An arginine in a loop, just ahead of a proline-histidine-proline stretch, marked the binding site on the 50S ribosomal protein L7Ae/L30e from a mine drainage metagenome. The binder was an antibody Fv, with its heavy chain (HC) and light chain (LC) each numbered sequentially. All structures and effects described here were predicted, not measured, and real binding may differ.

Target sequence: MDLAHALKVALETGTVRIGVTETRAAAESKKARLVIVATSCPDEGLRTGRKIGSAPIYHYEGTAVDLGQACGRPHPISAMAILDPGSSAILTLETG

Starting Fv sequence: VH: EVQLVESGGGLVQPGGSLRLSCAASGFTDIDDIYTWVRQAPGKGLEWVSVIAFEGWTRYADSVKGRFTISRHNSKNTLFLQMNSLRAEDTAVYYCARDDGNGIMDVWGQGTTVTVSS VL: DIQMTQSPSSLSASVGDRVTITCRASQSISKYLNWYQQKPGKAPKLLIFAASSLETGAPSRFSGSGSGTDFTLTISSLQPEDFATYYCQQGYFGSPITFGQGTKLEIK

Predicted complex (target, then binder):
């Protein structure tokens, strides 16, 4: 899978929340279907956990700067929640 | 719940310097993104600078090389160092939180900078 | 940079009127458009985000619509407290934040 492409498509066509606070809120309210966390995420539970609430965590193999760039954002992204993938294949990621 | 309070504005001569502060209180996260937005008298809003975690910063072309945004993470305070001030820098300067989605959901009340001979 | 152009620049209206303000982006910004209300001497306040989502606490007479390049803010029945300046703002990924020039809504 081209992960950067899948992330960009999810942001363009789906529903995605960015940031530790928004990610935790989406997961704890059971709206998040996948959580993606950068290696430099400041939240230890997100950085080291396998899931949050019922949402699996995919540990992105890059820093928050790298994840932001993959998403086409001008800023670092430490954590993000996929609520609706839209046209993206992002939910086919192997987590664990 | 998050509150932002700007300070450090005042009157300064062209070529002078000022340092603005923005104190964040309430529930904040270390990965919050903070932005300075200014508004000249009678004019619209203009984005000035942004800071995120990991030392990431960006500047509007009109202030590059003159302004420096910085952050003291342990005190939830950000700063805007403004050097080589010009008359066109005269504005109310707002500090705002970007929720990470390009949405500025919390704003301070602003601090006024006047650059005049 | 993505330029945001608001129309009209100013508008006079009466209490009870339906008011429409438009915002055009120089390139597609998908749904990543926000609306702010600013009263004299006050900071801007978020009103609408993601083109059509009403911010918590904003009156239901405010609505937003649009996608791509063309966006609209509508006030269904104007109230005295709605006389303010309104700004659109794009937060499209891959681009610096930019604001429209503002629309001043005045009492007729």
């Amino acid at each position: 899978m081209d992960l950067a492409h899948a992330l960009k498509v999810a942001l363009e066509t789906g529903t995605v929340r960015i940031g530790v606070t928004e990610t935790r809120a989406a997961a704890e309210s059971k709206k998040a279907r996948l959580v993606i966390v950068a290696t430099s995420c400041p939240d230890e539970g997100l950085r080291t956990g396998r899931k949050i609430g019922s949402a699996p965590i995919y540990h992105y193999e890059g820093t928050a700067v790298d994840l932001g760039q993959a998403c086409g954002r001008p800023h670092p992204i430490s954590a993000m929640a996929i609520l609706d993938p839209g046209s993206s294949a992002i939910l086919t990621l192997e987590t664990g | 719940e998050v509150q932002l309070v700007e300070s450090g504005g005042g009157l300064v001569q062209p070529g002078g310097s000022l340092r603005l502060s923005c104190a964040a209180s309430g529930f904040t996260d270390i990965d919050d993104i903070y932005t300075w937005v200014r508004q000249a008298p009678g004019k619209g809003l203009e984005w000035v600078s942004v800071i995120a975690f990991e030392g990431w910063t960006r500047y509007a072309d009109s202030v590059k090389g003159r302004f420096t945004i910085s952050r003291h993470n342990s005190k939830n305070t950000l700063f805007l160092q403004m050097n080589s001030l010009r008359a066109e820098d005269t504005a109310v300067y707002y500090c705002a939180r970007d929720d990470g989605n390009g949405i500025m959901d919390v704003w301070g009340q602003g601090t006024t900078v006047t650059v005049s001979s | 940079d993505i330029q945001m152009t608001q129309s009209p620049s100013s508008l006079s209206a009466s209490v009870g009127d339906r008011v429409t303000i438009t915002c055009r982006a120089s390139q597609s910004i998908s749904k990543y458009l926000n609306w702010y209300q600013q009263k004299p001497g006050k900071a801007p306040k978020l009103l609408i985000f993601a083109a059509s989502s009403l911010e918590t606490g904003a009156p239901s007479r405010f609505s937003g619509s649009g996608s791509g390049t063309d966006f609209t803010l509508t006030i269904s029945s104007l109230q005295p407290e709605d006389f303010a300046t309104y700004y659109c703002q794009q937060g499209y990924f891959g681009s610096p934040i930019t604001f429209g020039q503002g629309t001043k809504l005045e009492i007729k």

In the starting model, the HC lay against target V20, T21, S40, P42 and the loop from P74 to S78, while the LC met target L11, E12, G72 and R73. Each variant was compared with the parent sequence, meaning the best design up to that point.

LC Y92D replaced a CDR-L3 tyrosine that packed against target E12 and hydrogen-bonded to it. According to the structural model, the substitution decreased binding. The aspartate formed a salt bridge with target R73 instead, and LC F93 lost contact with target G72. The new ion pair apparently did not make up for the tyrosine's ring and hydroxyl.

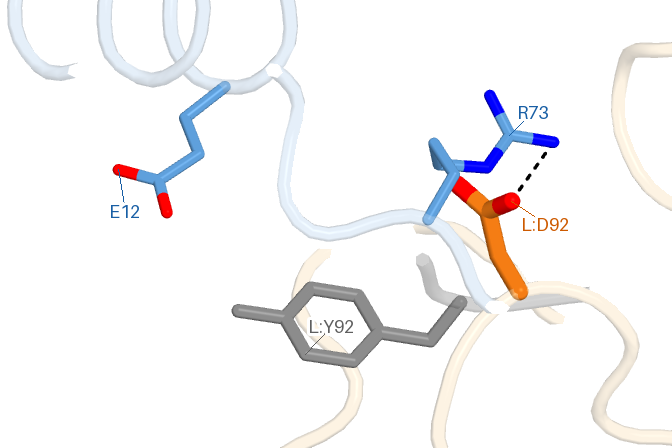
LC Y92D with target E12 and R73, showing the old side chain in gray, the new one in orange and target residues in blue. Dashes in these pictures mark polar contacts in a single prediction; the text counts only contacts that most of the models share.

LC Y92I exchanged the same tyrosine, the partner of target E12, for a branched aliphatic residue. This variant was expected to bind far less tightly than the parent sequence. It could not be placed on the target with confidence. Like aspartate, isoleucine lacks the reach and hydrogen-bond donor that probably suited tyrosine to the glutamate.

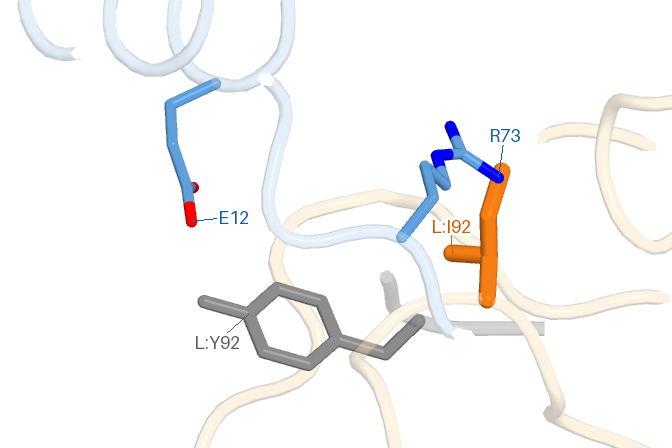
LC Y92I laid onto the parent's pose, with target E12 and R73.

HC G100I added a bulky side chain to a CDR-H3 glycine that only grazed target I18, R73 and H75. Once it was introduced, the predicted interaction weakened sharply. No reliable binding geometry emerged, perhaps because the loop passed too close to the target to accommodate isoleucine.

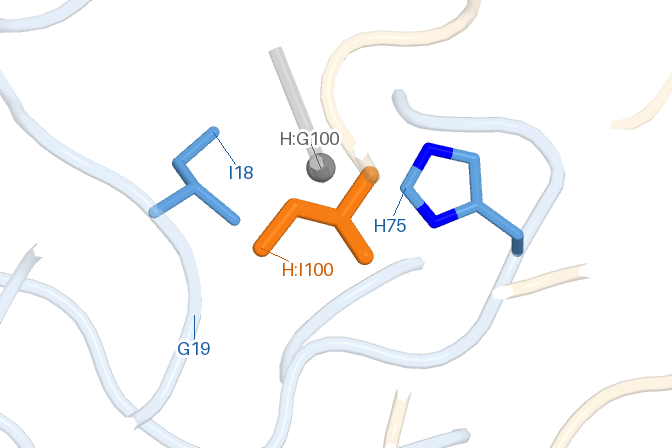
HC G100I with target I18, G19 and H75.

HC D31G removed a CDR-H1 aspartate that packed against target V20 and S78, hydrogen-bonding to S78 and the V20 backbone. The computed outcome was a strongly destabilized complex. The binder's position became uncertain, suggesting that the carboxylate had anchored this loop between separate stretches of the target.

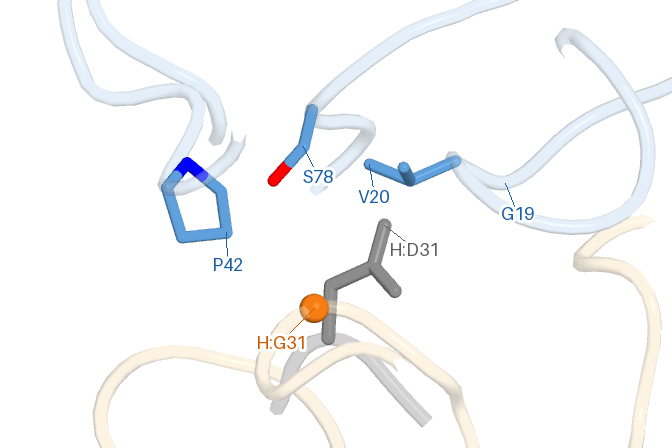
HC D31G with target G19, V20, P42 and S78.

HC E54F replaced a CDR-H2 glutamate that hydrogen-bonded to target S40. Placed in the parent sequence, it shifted predicted binding very unfavorably. The model found no dependable arrangement of the complex. Phenylalanine cannot take over that hydrogen bond, and its ring may also have fitted poorly.

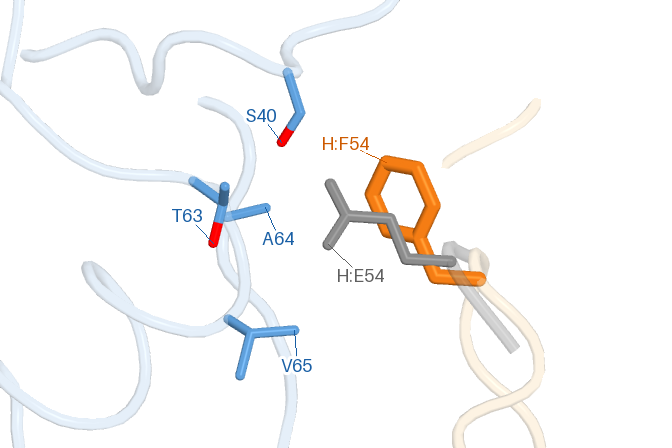
HC E54F with target S40, T63, A64 and V65.

HC M104L altered a CDR-H3 methionine that had no consistent contact with the target. For predicted binding, the substitution was highly beneficial, and this variant became the parent sequence. The leucine made no steady contact either, but new hydrogen bonds joined the HC G100 backbone to target R73 and LC Y32 to target E12. HC D29 lost a hydrogen bond to target T21, and HC A52 left target P76. Leucine may have acted indirectly by settling CDR-H3, although the contacts alone did not explain so large a gain.

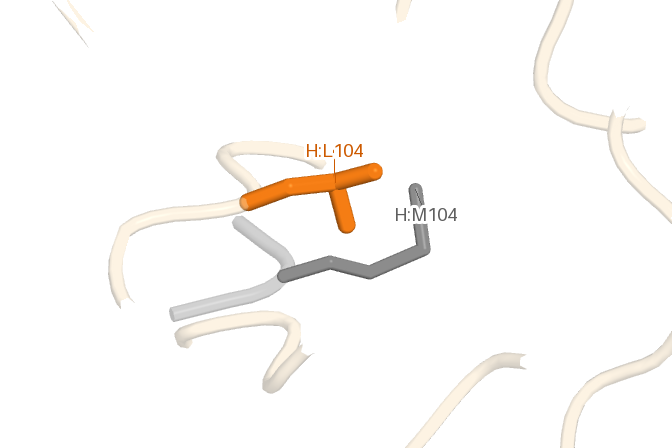
HC M104L, with no target residue near enough to be drawn.

HC D32F put an aromatic ring in place of a CDR-H1 aspartate that just brushed target T21. In the structural model, binding decreased. The phenylalanine packed against T21 and HC D29 regained its hydrogen bond there, but LC Y32 lost its bond to target E12. The added bulk may have improved local packing at the cost of the overall fit.

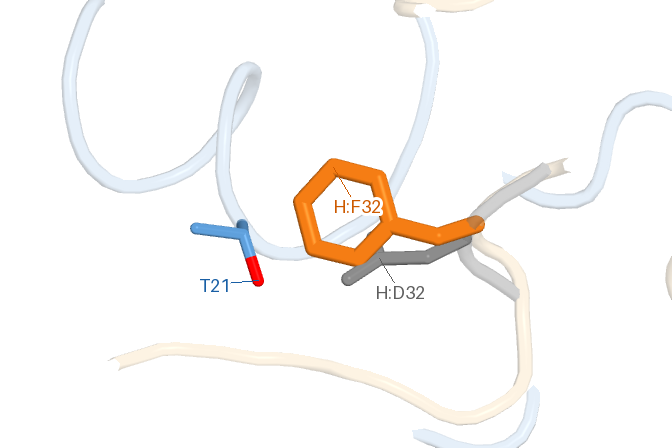
HC D32F with target T21.

HC G100S placed a small polar side chain on the glycine whose backbone now hydrogen-bonded to target R73. The variant was predicted to bind less tightly than the parent sequence. Serine packed against target I18, but the backbone bond to R73 was lost. Despite new hydrogen bonds elsewhere, HC D31 and F53 gave up some packing, and HC D99 came close to the like-charged target E22. Together with the more severe isoleucine result, this suggested that a side chain here displaced the loop, and more so when it was larger.

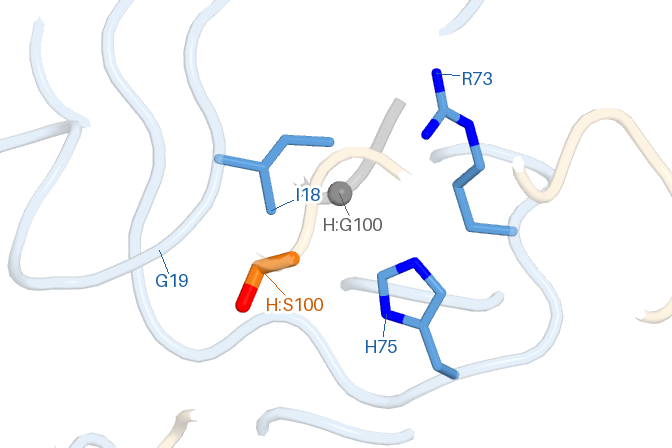
HC G100S with target I18, G19, R73 and H75.

LC G94L enlarged a CDR-L3 glycine that lay in marginal contact with target P74. With the leucine in place, the modelled interaction persisted essentially unaltered, and the parent sequence was retained. Leucine packed against target P74 and H75, and the LC G91 backbone gained a hydrogen bond to target R73. These gains were plausibly offset by the loss of bonds from HC N101 to R73 and from LC Y32 to target E12.

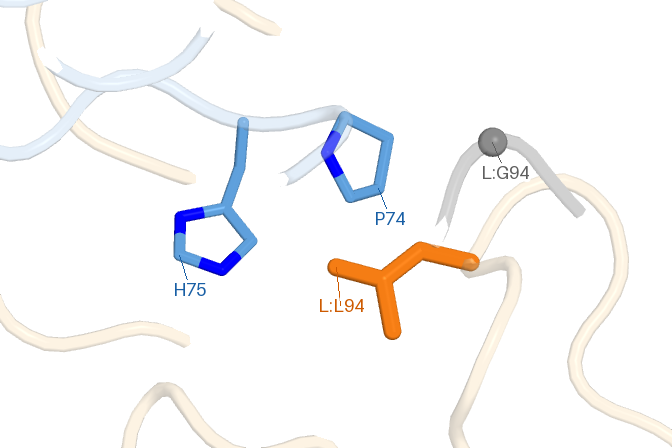
LC G94L with target P74 and H75, with the parent binder laid onto the variant's pose.

HC R97S shortened a CDR-H3 arginine that formed a salt bridge with target E22. The computed stability of the complex was about the same, and the substitution was not kept. Serine had no lasting target contact, while LC Y32 and F93 lost contacts with target E12 and R73, respectively. The salt bridge seemed to contribute little, as is common when water competes for the charges.

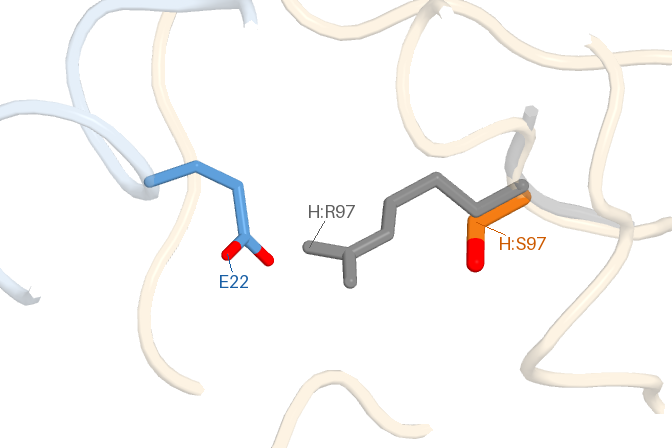
HC R97S with target E22.

HC N101L replaced a CDR-H3 asparagine that hydrogen-bonded to target R73. It shifted predicted binding favorably and was carried forward with HC M104L in the new parent sequence. Leucine packed against target L11 and I18, and the LC G91 backbone picked up a hydrogen bond to R73, although LC Y32 lost its bond to target E12. Covering these aliphatic side chains was probably worth more than the amide's hydrogen bond, especially as the arginine found another partner.

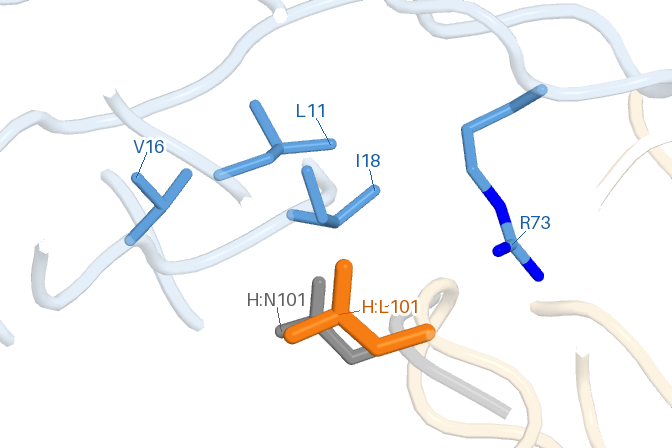
HC N101L with target L11, V16, I18 and R73.

LC F93Q exchanged a CDR-L3 phenylalanine that rested on target G72, R73 and P74 for a polar residue. As far as predicted binding went, it was roughly neutral, and the parent sequence stood. Glutamine kept only a glancing contact with P74, so the ring's packing apparently added little.

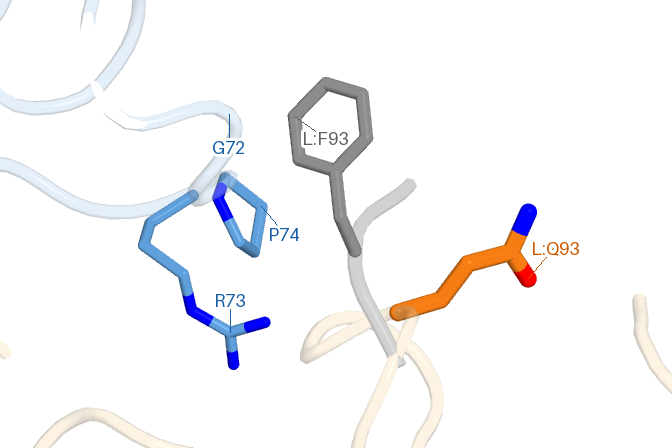
LC F93Q with target G72, R73 and P74.

LC G91E introduced a negative charge at the CDR-L3 glycine whose backbone hydrogen-bonded to target R73. According to the model, this greatly decreased binding. The glutamate formed a salt bridge with R73, but the backbone bonds from this position and HC G100 to the arginine disappeared. HC L101 bonded to R73 through its own backbone and lost its packing on target L11. The side chain probably disrupted a close fit that charge pairing could not replace.

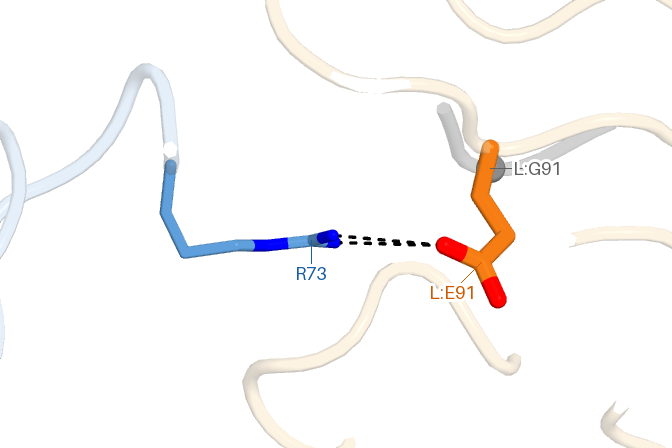
LC G91E with target R73.

HC F53Q removed a CDR-H2 ring that spanned target S40, P42, A64, P76 and S78. The variant was expected to bind less tightly than the parent sequence. Glutamine retained only the packing on P76, and LC K31 lost its contacts with target E12. A flexible polar side chain seemed a poor cover for this broad patch of prolines and small residues.

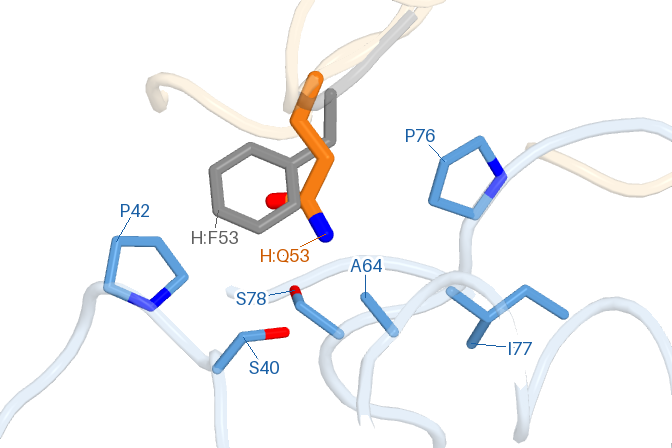
HC F53Q with target S40, P42, A64, P76 and S78.

HC D31E lengthened the aspartate that packed against target G19, V20 and S78 and hydrogen-bonded to S78 and the V20 backbone. The predicted interaction weakened greatly. Glutamate kept those hydrogen bonds and added one to the S78 backbone, but no longer packed against V20. HC F27 and D29 gained contacts with target T21, while HC D29, I30 and F53 lost packing on target V20, P42 and S40, respectively. Given the glycine result, the site appeared to need a carboxylate at aspartate's length, with the extra methylene pushing neighboring residues out of place.

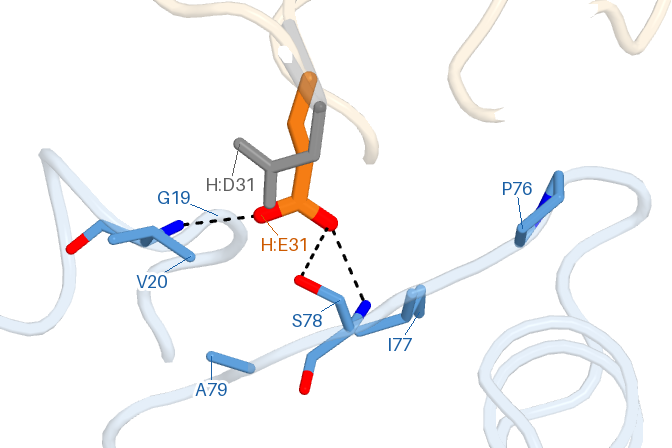
HC D31E with target G19, V20, P76 and S78.

LC G91R put a long, positively charged side chain on the glycine bonded through its backbone to target R73. In the prediction, the complex was strongly destabilized. The backbone bond survived, but HC L101 again lost contact with target L11. Because both charges had this effect, crowding was a likelier shared cause than electrostatics.

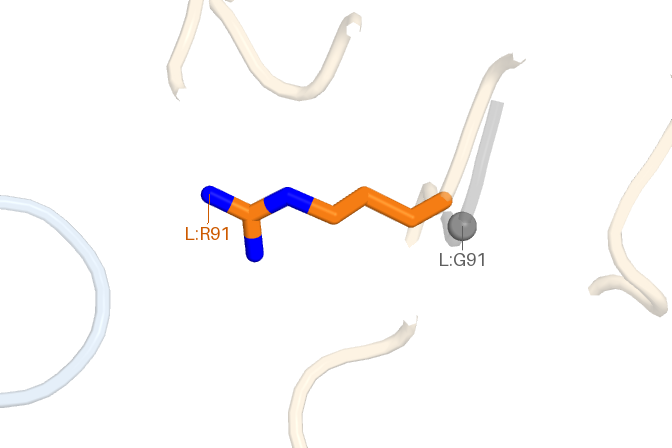
LC G91R, with no target residue near enough to be drawn.

The best design overall carried HC M104L and HC N101L. It had a confidently modelled interface and was predicted to bind far better than the starting Fv.

Final Fv sequence: VH: EVQLVESGGGLVQPGGSLRLSCAASGFTDIDDIYTWVRQAPGKGLEWVSVIAFEGWTRYADSVKGRFTISRHNSKNTLFLQMNSLRAEDTAVYYCARDDGLGILDVWGQGTTVTVSS VL: DIQMTQSPSSLSASVGDRVTITCRASQSISKYLNWYQQKPGKAPKLLIFAASSLETGAPSRFSGSGSGTDFTLTISSLQPEDFATYYCQQGYFGSPITFGQGTKLEIK

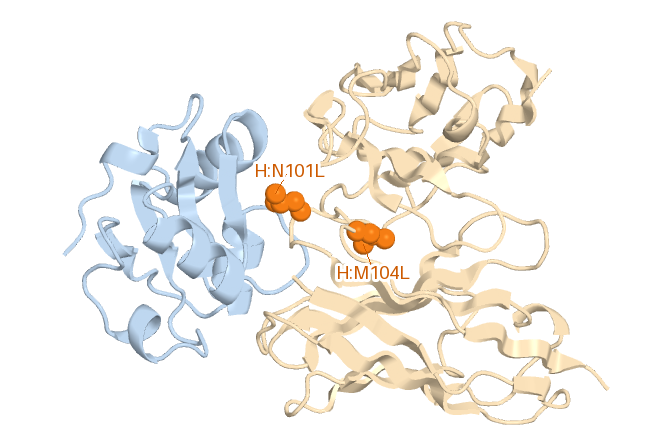
The final complex, with the target in pale blue, the binder in pale orange and side chains that differ from the start as orange spheres.

For this target, the predictions favored aspartate at HC 31 to link target V20 and S78, an aromatic ring at HC 53 over the patch around target P42 and P76, and glutamate at HC 54 to hydrogen-bond to target S40. Target R73 was best met by backbone hydrogen bonds from glycines at HC 100 and LC 91. Leucine was preferred at HC 101, against target L11 and I18, and at HC 104, away from direct contact. HC W56 lay along target P74 to P76 but was not varied. Tyrosine was preferred at LC 92 in the starting design, although its contact with target E12 was absent from the final model.

HC 97, LC 93 and LC 94 each tolerated the substitution tried. The predictions argued against side chains on the glycines at HC 100 and LC 91, a change of length at HC 31, aromatic bulk at HC 32 or HC 54, and salt bridges to target R73 gained at the expense of the surrounding fit.